# Side-chain choices in a minibinder for an NAD-dependent epimerase/dehydratase

The target is a bacterial NAD-dependent epimerase/dehydratase family protein.

Target sequence: MGGESLFLIGGNGFIGKNLVRCLSPYYQISVFDKYIDHDFFVDYPSVNVYQLDLVADKIPSEIIAPDYIINLASIVTAERDLSLFDELISSNLKVLLNLYERFKNTSSLKLFIQFGSSEEYGSISSPFKEENREYPNSPYALVKQLTTNTALMLHRNYGFPAMVVRPGNLFGPGQNKNKFIPYVIDKL

Starting binder, the first template: PTREQLILAFARVLMRAMEMASRPGATGEDVVYAFGAAVEEEPNESAGYDVEIDPERLTITLRPKPN

Computed backbone of the complex, before any changes:
């Protein structure tokens, strides 16, 4: 029936829904998100769906820990308004820290994948190199840099099984278009 | 490569990384290299990607090649 258990944090978003389509035949998927598109998930009855604000709440201890976590939770914005810092810190860094606190002693957790970002303004024109991260050009870029560094520190210094993936163009212009969904299903 | 092809390849690559992570004794470095290798094995996407791997930081970055 089901394979290993996979949690998608922020799984109601664009990338999360596409991962549900592609991966639900292979994993027992649980989606956690503040907002749930019920019309989408009715087509995936094997997927457990939890409406939960991971900034304010922890995943309840009675929910069995997964083999894998993919953390997609993020406010993605090109906006450069400094007033966004509190929301960006909450949606990115606080969620990561809450997930760490909930799962830090979970020996069954095999991999935690933290989504980083590409820098879509100005910095996209160059190769993705770590020294390019010294000069963030927006509150979003800076908070994503901080969140990536936090995940890496949790791995290096605390043994949390984290890695960071930056999926480039998946966050770029047009990512809200739904033309991926039918095409991805056909390729499975 | 189309955006749809990138998504499908990405899902398959994530599966390969998770499979490697489940192997006894696998390190974070093993997982990152399995991720990178899976990207390079994708027929249409490997021709369209630049893949940057930092095994010490356990990061991998995918960027479609410029037109």
């Amino acid at each position: 029936m089901g394979g290993e258990s996979l949690f998608l944090i922020g799984g109601n978003g664009f990338i999360g829904k596409n991962l549900v389509r592609c991966l639900s035949p292979y994993y027992q998927i649980s989606v956690f998100d503040k907002y749930i598109d019920h019309d989408f998930f009715v087509d995936y009855p094997s997927v457990n769906v939890y409406q939960l604000d991971l900034v304010a709440d922890k995943i309840p201890s009675e929910i069995i820990a997964p083999d894998y976590i993919i953390n997609l939770a993020s406010i993605v914005t090109a906006e450069r308004d400094l007033s966004l810092f509190d929301e960006l810190i909450s949606s990115n860094l606080k969620v990561l820290l809450n997930l760490y606190e909930r799962f830090k002693n979970t020996s069954s957790l095999k991999l935690f994948i933290q989504f980083g970002s590409s820098e879509e303004y100005g910095s996209i024109s160059s190769p993705f190199k770590e020294e390019n991260r010294e000069y963030p050009n927006s509150p979003y870029a800076l908070v994503k840099q901080l969140t990536t560094n936090t995940a890496l520190m949790l791995h290096r210094n605390y043994g949390f099984p984290a890695m960071v993936v930056r999926p480039g163009n998946l966050f770029g212009p047009g990512q809200n278009k739904n033309k991926f969904i039918p095409y991805v299903i056909d390729k499975l | 490569p189309t955006r749809e092809q990138l998504i499908l390849a990405f899902a398959r690559v994530l599966m390969r990384a998770m499979e490697m992570a489940s192997r006894p004794g696998a390190t974070g470095e093993d997982v990152v290299y399995a991720f990178g290798a899976a990207v390079e094995e994708e027929p249409n996407e490997s021709a369209g990607y630049d893949v940057e791997i930092d095994p010490e930081r356990l990061t991998i970055t995918l960027r479609p090649k410029p037109n």

All structures and outcomes here are computed predictions; none comes from an experiment.

## 1. A11→S

The binder substitution A11→S makes little difference in silico, so the template stays. From the first helix, serine touches target C22 and L23 just as alanine does, suggesting room for a small hydroxyl group.

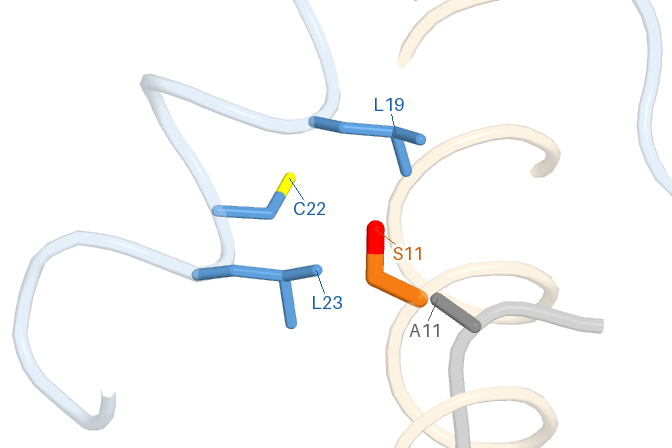
A11→S beside target L19, C22 and L23, with the old side chain gray, the new one orange and target residues blue. In every panel, a dashed line is a polar contact in that particular model; only those that persist from model to model count as bonds in the text.

## 2. L58→Q

The L58→Q mutant outperforms the template in silico and replaces it. Either side chain, on the binder's second strand, lies against target H155 and M163 while the backbone hydrogen-bonds to V164. The pose shifts: binder F10 trades target V165 for L19, and binder V32 reaches target M163. The unchanged contacts at position 58 do not explain the gain.

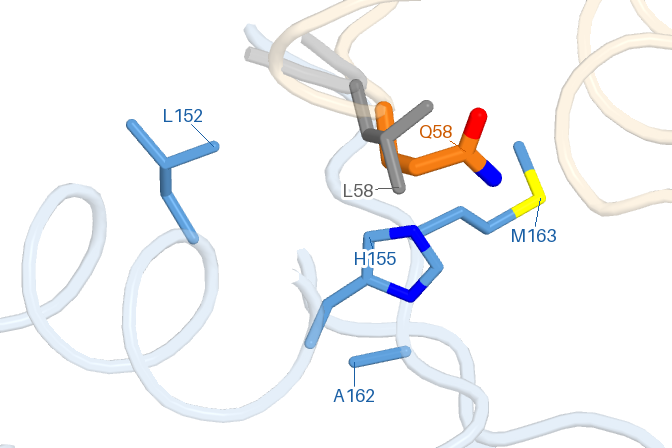
L58→Q with target L152, H155, A162 and M163.

## 3. L14→I

L14→I is predicted to be neutral and is not kept. Isoleucine preserves this first-helix contact with target L19 and adds I70, so a hydrophobic residue of equal size appears to serve equally well.

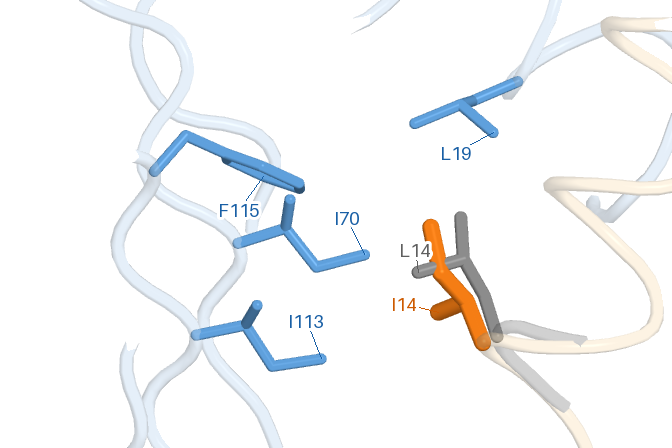
L14→I among target L19, I70, I113 and F115.

## 4. L14→Q and L62→A

Together, L14→Q and L62→A are expected to hurt badly, and the template stands. Binder L14 normally touches target L19, while binder L62 meets target I181 and pairs its backbone with R166 and G168. The mutant cannot be placed reliably. Losing hydrophobic surface is a plausible cause, but neither substitution can be blamed alone.

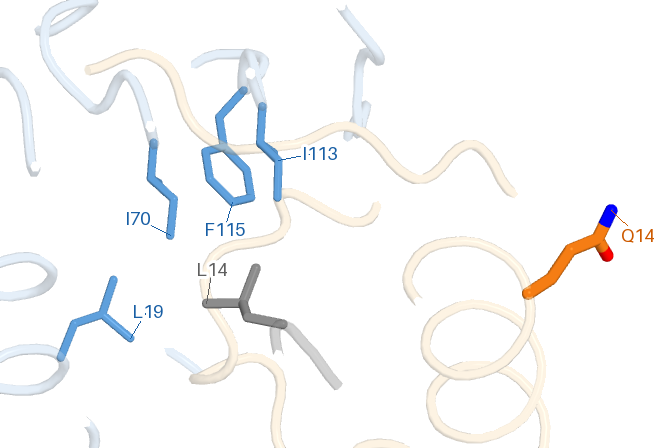
L14→Q, overlaid on the template's pose, with target L19, I70, I113 and F115.

## 5. A11→V

With A11→V, the computed result is level with the template, which keeps alanine. Valine still meets target C22 and L23, so modest extra bulk seems to fit. New contacts from binder R3 and L6 to target Y183 and K179, respectively, bring no net benefit.

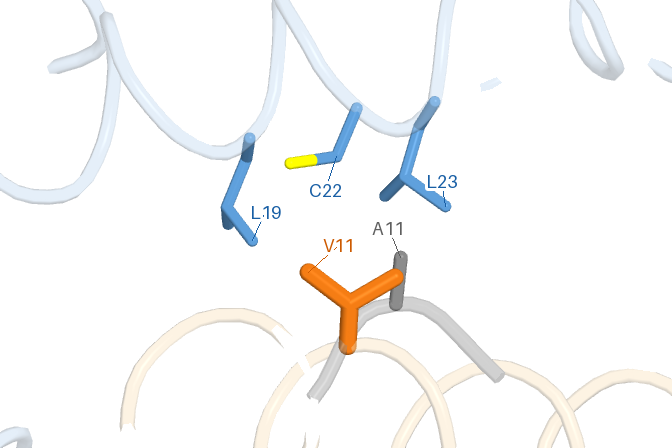
A11→V beside target L19, C22 and L23.

## 6. A11→W

A11→W underperforms severely in silico and is dropped. Tryptophan keeps target C22, loses L23 and spreads onto N18, L19 and F171. The binder shifts, and its F10 leaves target L19. The large ring probably cannot fit where alanine sits without displacing the helix.

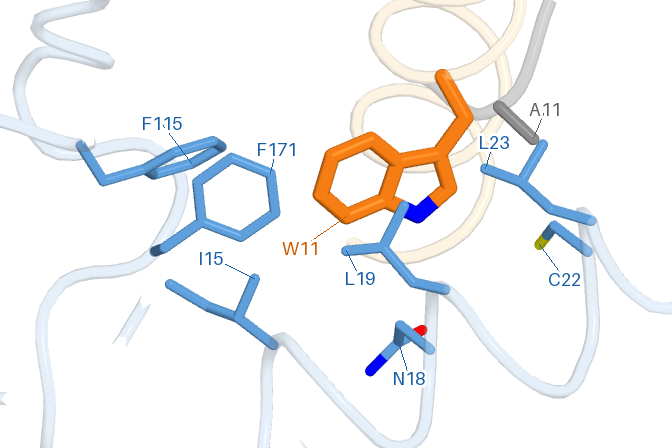
A11→W with target N18, L19, C22, L23 and F171.

## 7. A17→M

A17→M is expected to hurt greatly, so alanine stays. This first-helix residue only grazes target L111, whereas methionine presses against L111, I113 and M163. The pose moves and, among other changes, binder F35 loses target M163. The longer side chain may gain its contacts at its neighbours' expense.

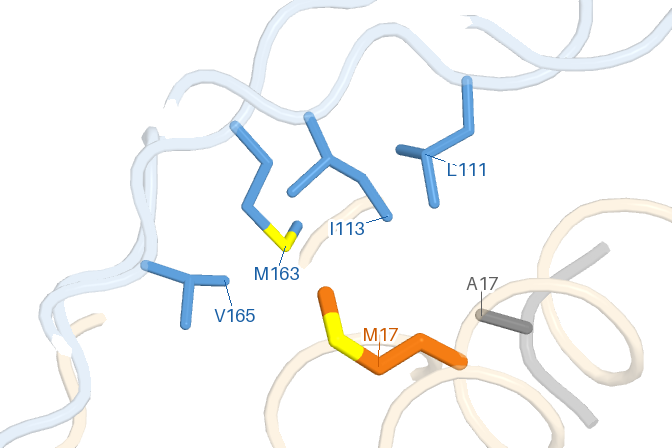
A17→M among target L111, I113, M163 and V165.

## 8. A11→L

The A11→L mutant underperforms by a wide margin in silico and is set aside. No dependable pose emerges to compare with alanine's seat on target C22 and L23. With serine and valine tolerated, but neither leucine nor tryptophan, a size limit is the likely explanation.

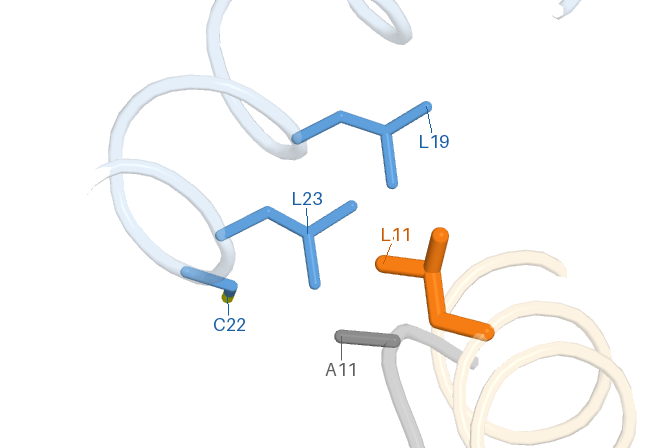
A11→L, overlaid on the template's pose, with target L19, C22 and L23.

## 9. F35→W

In silico, F35→W strongly underperforms, and phenylalanine is retained. Both rings reach from the second helix to target M163 and V165. With tryptophan, however, the pose changes, separating binder V32 from target M163 and binder R57 from target L152. The wider ring may wedge the surfaces apart.

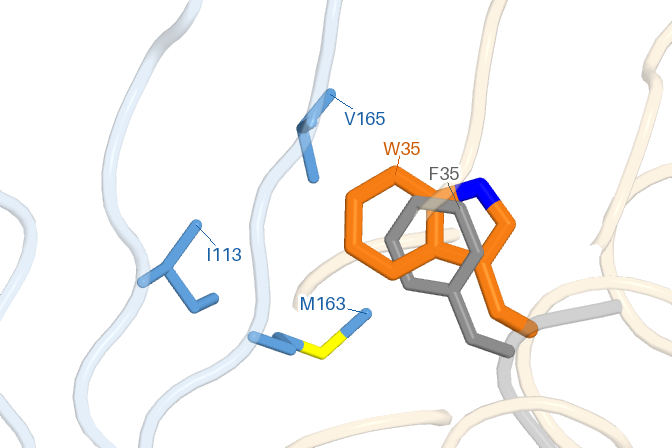
F35→W with target I113, M163 and V165.

## 10. L8→F and A21→M

Combining L8→F with A21→M is expected to hurt substantially, and neither is kept. In the template's first helix, L8 brushes target C22 and A21 rests on target K110 and L111. The mutant's placement is too uncertain to read contacts from. Both substitutions add bulk, so crowding at either site is possible.

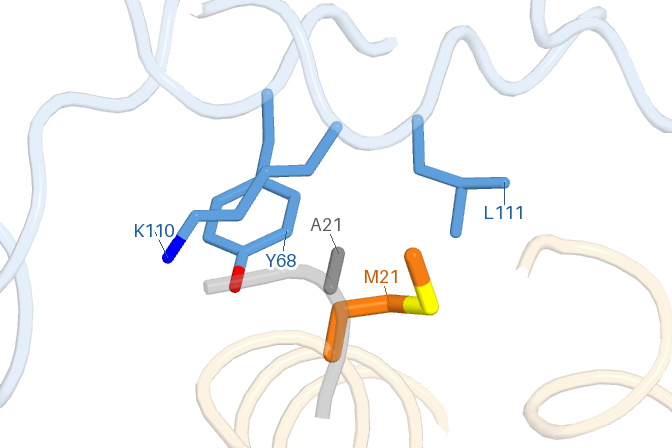
A21→M near target Y68, K110 and L111.

## 11. T59→I

T59→I is expected to help and joins Q58 in the template. On the second strand, threonine only skims target V164 and R166, whereas isoleucine packs against both and against L152. Keeping a strand-friendly β-branched shape while adding hydrophobic surface plausibly explains the gain. Binder R57 also loses its contact with target L152 and moves away from target R166, which may ease charge repulsion.

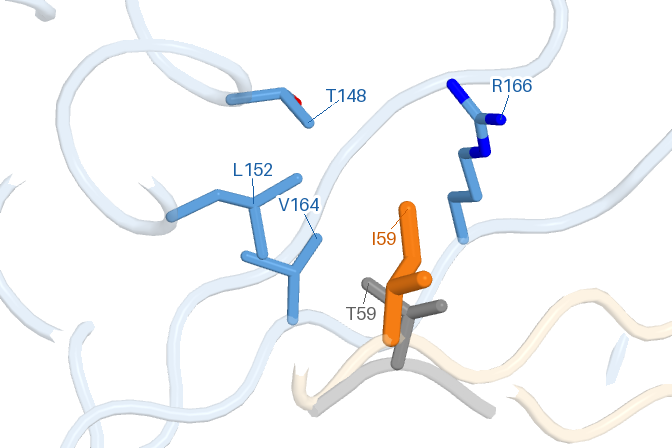
T59→I with target T148, L152, V164 and R166.

## 12. F35→L

The F35→L mutant greatly underperforms in silico and is discarded. Leucine holds target M163 but loses V165, and in the altered pose binder F10 leaves target L19 and V184. Since both a smaller and a larger residue fare poorly, phenylalanine seems closely matched to this site.

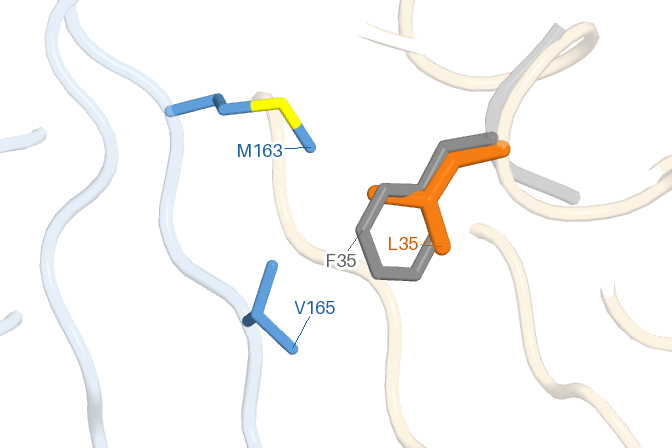
F35→L beside target M163 and V165.

## 13. Y49→F and I60→A

The double mutant Y49→F and I60→A outperforms in silico, and both substitutions enter the template. Without its hydroxyl, the ring at position 49, on the first strand, moves from target K179 and P182 to the hydrophobic L170. Binder A60 gives up isoleucine's contact with target M163 but retains the backbone hydrogen bonds to V164 and R166. The binder also resettles, bringing its I7 onto target F171 and its F10 back to target V165. The credit cannot be divided between the two substitutions.

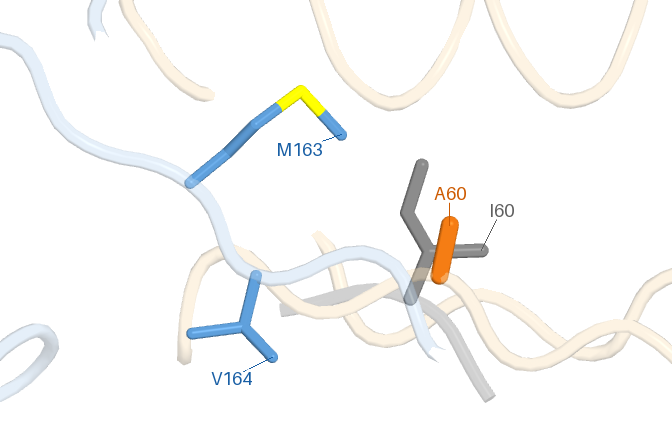
I60→A with target M163 and V164.

## 14. L8→E

L8→E leaves the prediction essentially unchanged and is not carried forward. Glutamate maintains the contact with target C22 and adds a salt bridge to R21. The cost of pulling charged groups away from water may offset their attraction.

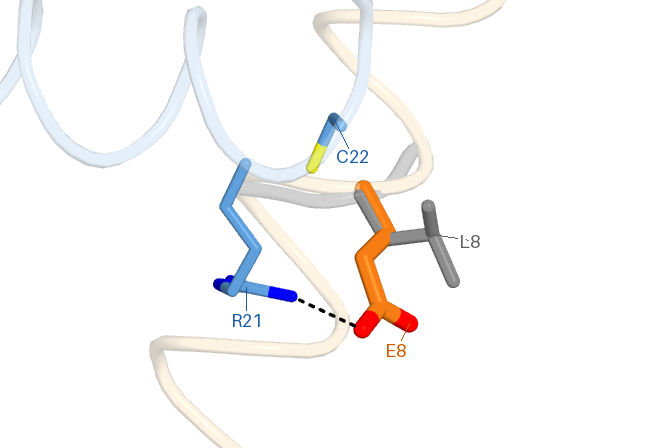
L8→E beside target R21 and C22.

## 15. E45→L

E45→L is expected to help, and this mutant becomes the template. Glutamate, in the third helix, has no consistent partner on the target, and leucine makes only glancing contact with target L170. A nonpolar residue may suit that neighbour better, though so light a contact explains little.

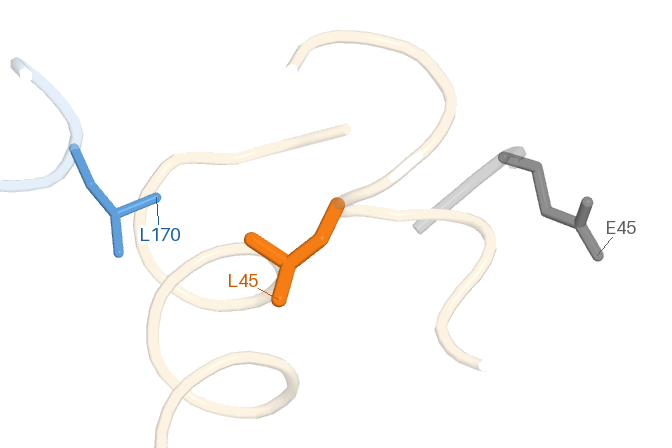
E45→L near target L170, with the previous binder overlaid on the new pose.

## 16. Q58→V

Q58→V roughly ties with the template in silico, so glutamine remains. Valine makes the same contacts with target H155, M163 and the V164 backbone, although binder S22 loses hydrogen bonds to target E4 and Y68. Because valine is nonpolar, polarity alone is unlikely to explain glutamine's earlier advantage over leucine.

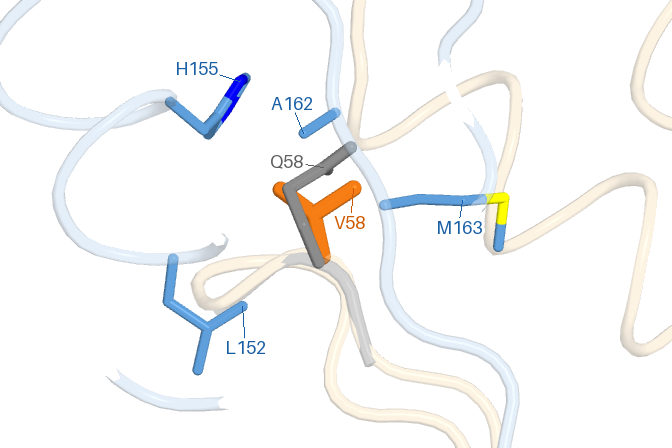
Q58→V with target L152, H155, A162 and M163.

## 17. A60→Q

A60→Q is expected neither to help nor to hurt, and the template keeps alanine. Glutamine preserves the strand pairing, touches target M163 and V165, and adds a hydrogen bond to the V164 backbone. Meanwhile, binder V31 replaces binder F35 against target M163, so gains and losses may cancel.

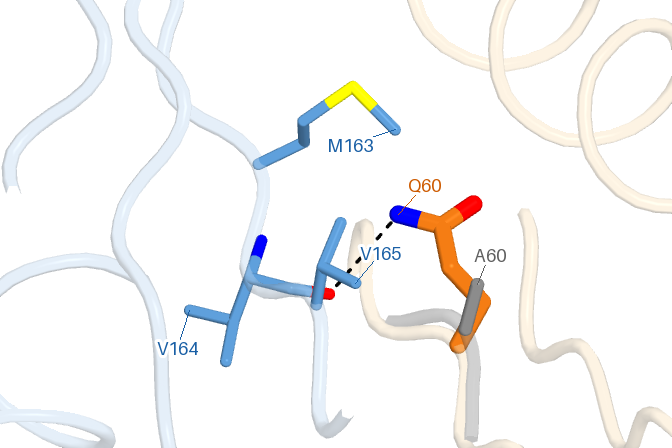
A60→Q beside target M163, V164 and V165.

## 18. R63→K

R63→K performs much like the template in silico and is not adopted. On the second strand, arginine hydrogen-bonds to target Y121, while lysine leans on target F128 instead. The positive charge is conserved, and neither contact appears decisive.

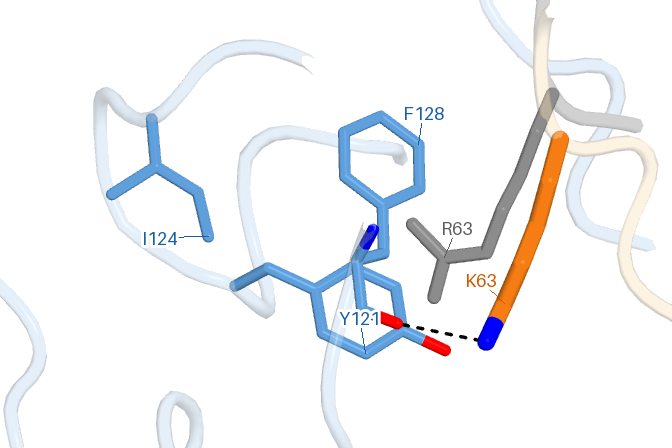
R63→K with target Y121, I124 and F128.

## The resulting design

The best design overall is mutant 15, which carries E45→L, Y49→F, L58→Q, T59→I and I60→A. It far outperforms the starting binder in silico, and its interface is predicted with confidence.

Final sequence: PTREQLILAFARVLMRAMEMASRPGATGEDVVYAFGAAVEEEPNLSAGFDVEIDPERQIATLRPKPN

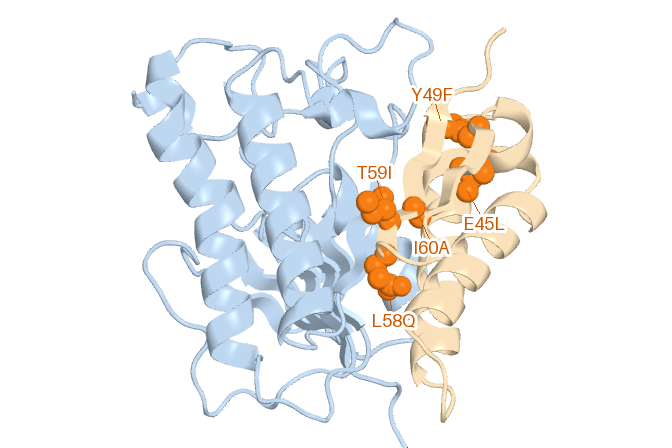
The whole final complex, with the target pale blue, the binder pale orange and side chains that differ from the start as orange spheres.

## What this target wants from a binder

The predictions favor a largely hydrophobic face on the binder's first helix. Binder I7, F10, M15 and M18, none varied here, cover target residues including F14, F115, F171, Y26, Y27 and Y68. Binder position 14 accepts leucine or isoleucine against target L19. Small residues matter too: binder position 11 takes alanine, serine or valine against target C22 and L23, and position 17 prefers alanine to methionine. On the second helix, phenylalanine is favored at position 35, over target M163 and V165.

The binder's second strand pairs with target V164 and R166 through the backbones of residues 58, 60 and 62. The favored side chains are glutamine or valine at 58, isoleucine at 59 near target L152, and alanine or glutamine at 60. Beside target L170, the predictions favor binder L45 and possibly F49, whose benefit is seen only together with A60.

The predictions argue against large residues at binder positions 11 and 17, against leucine or tryptophan at 35, and against the pairs L14→Q with L62→A and L8→F with A21→M. Added contacts are a poor guide on their own, since bulk that appears to unsettle the helices can cost more than it gains.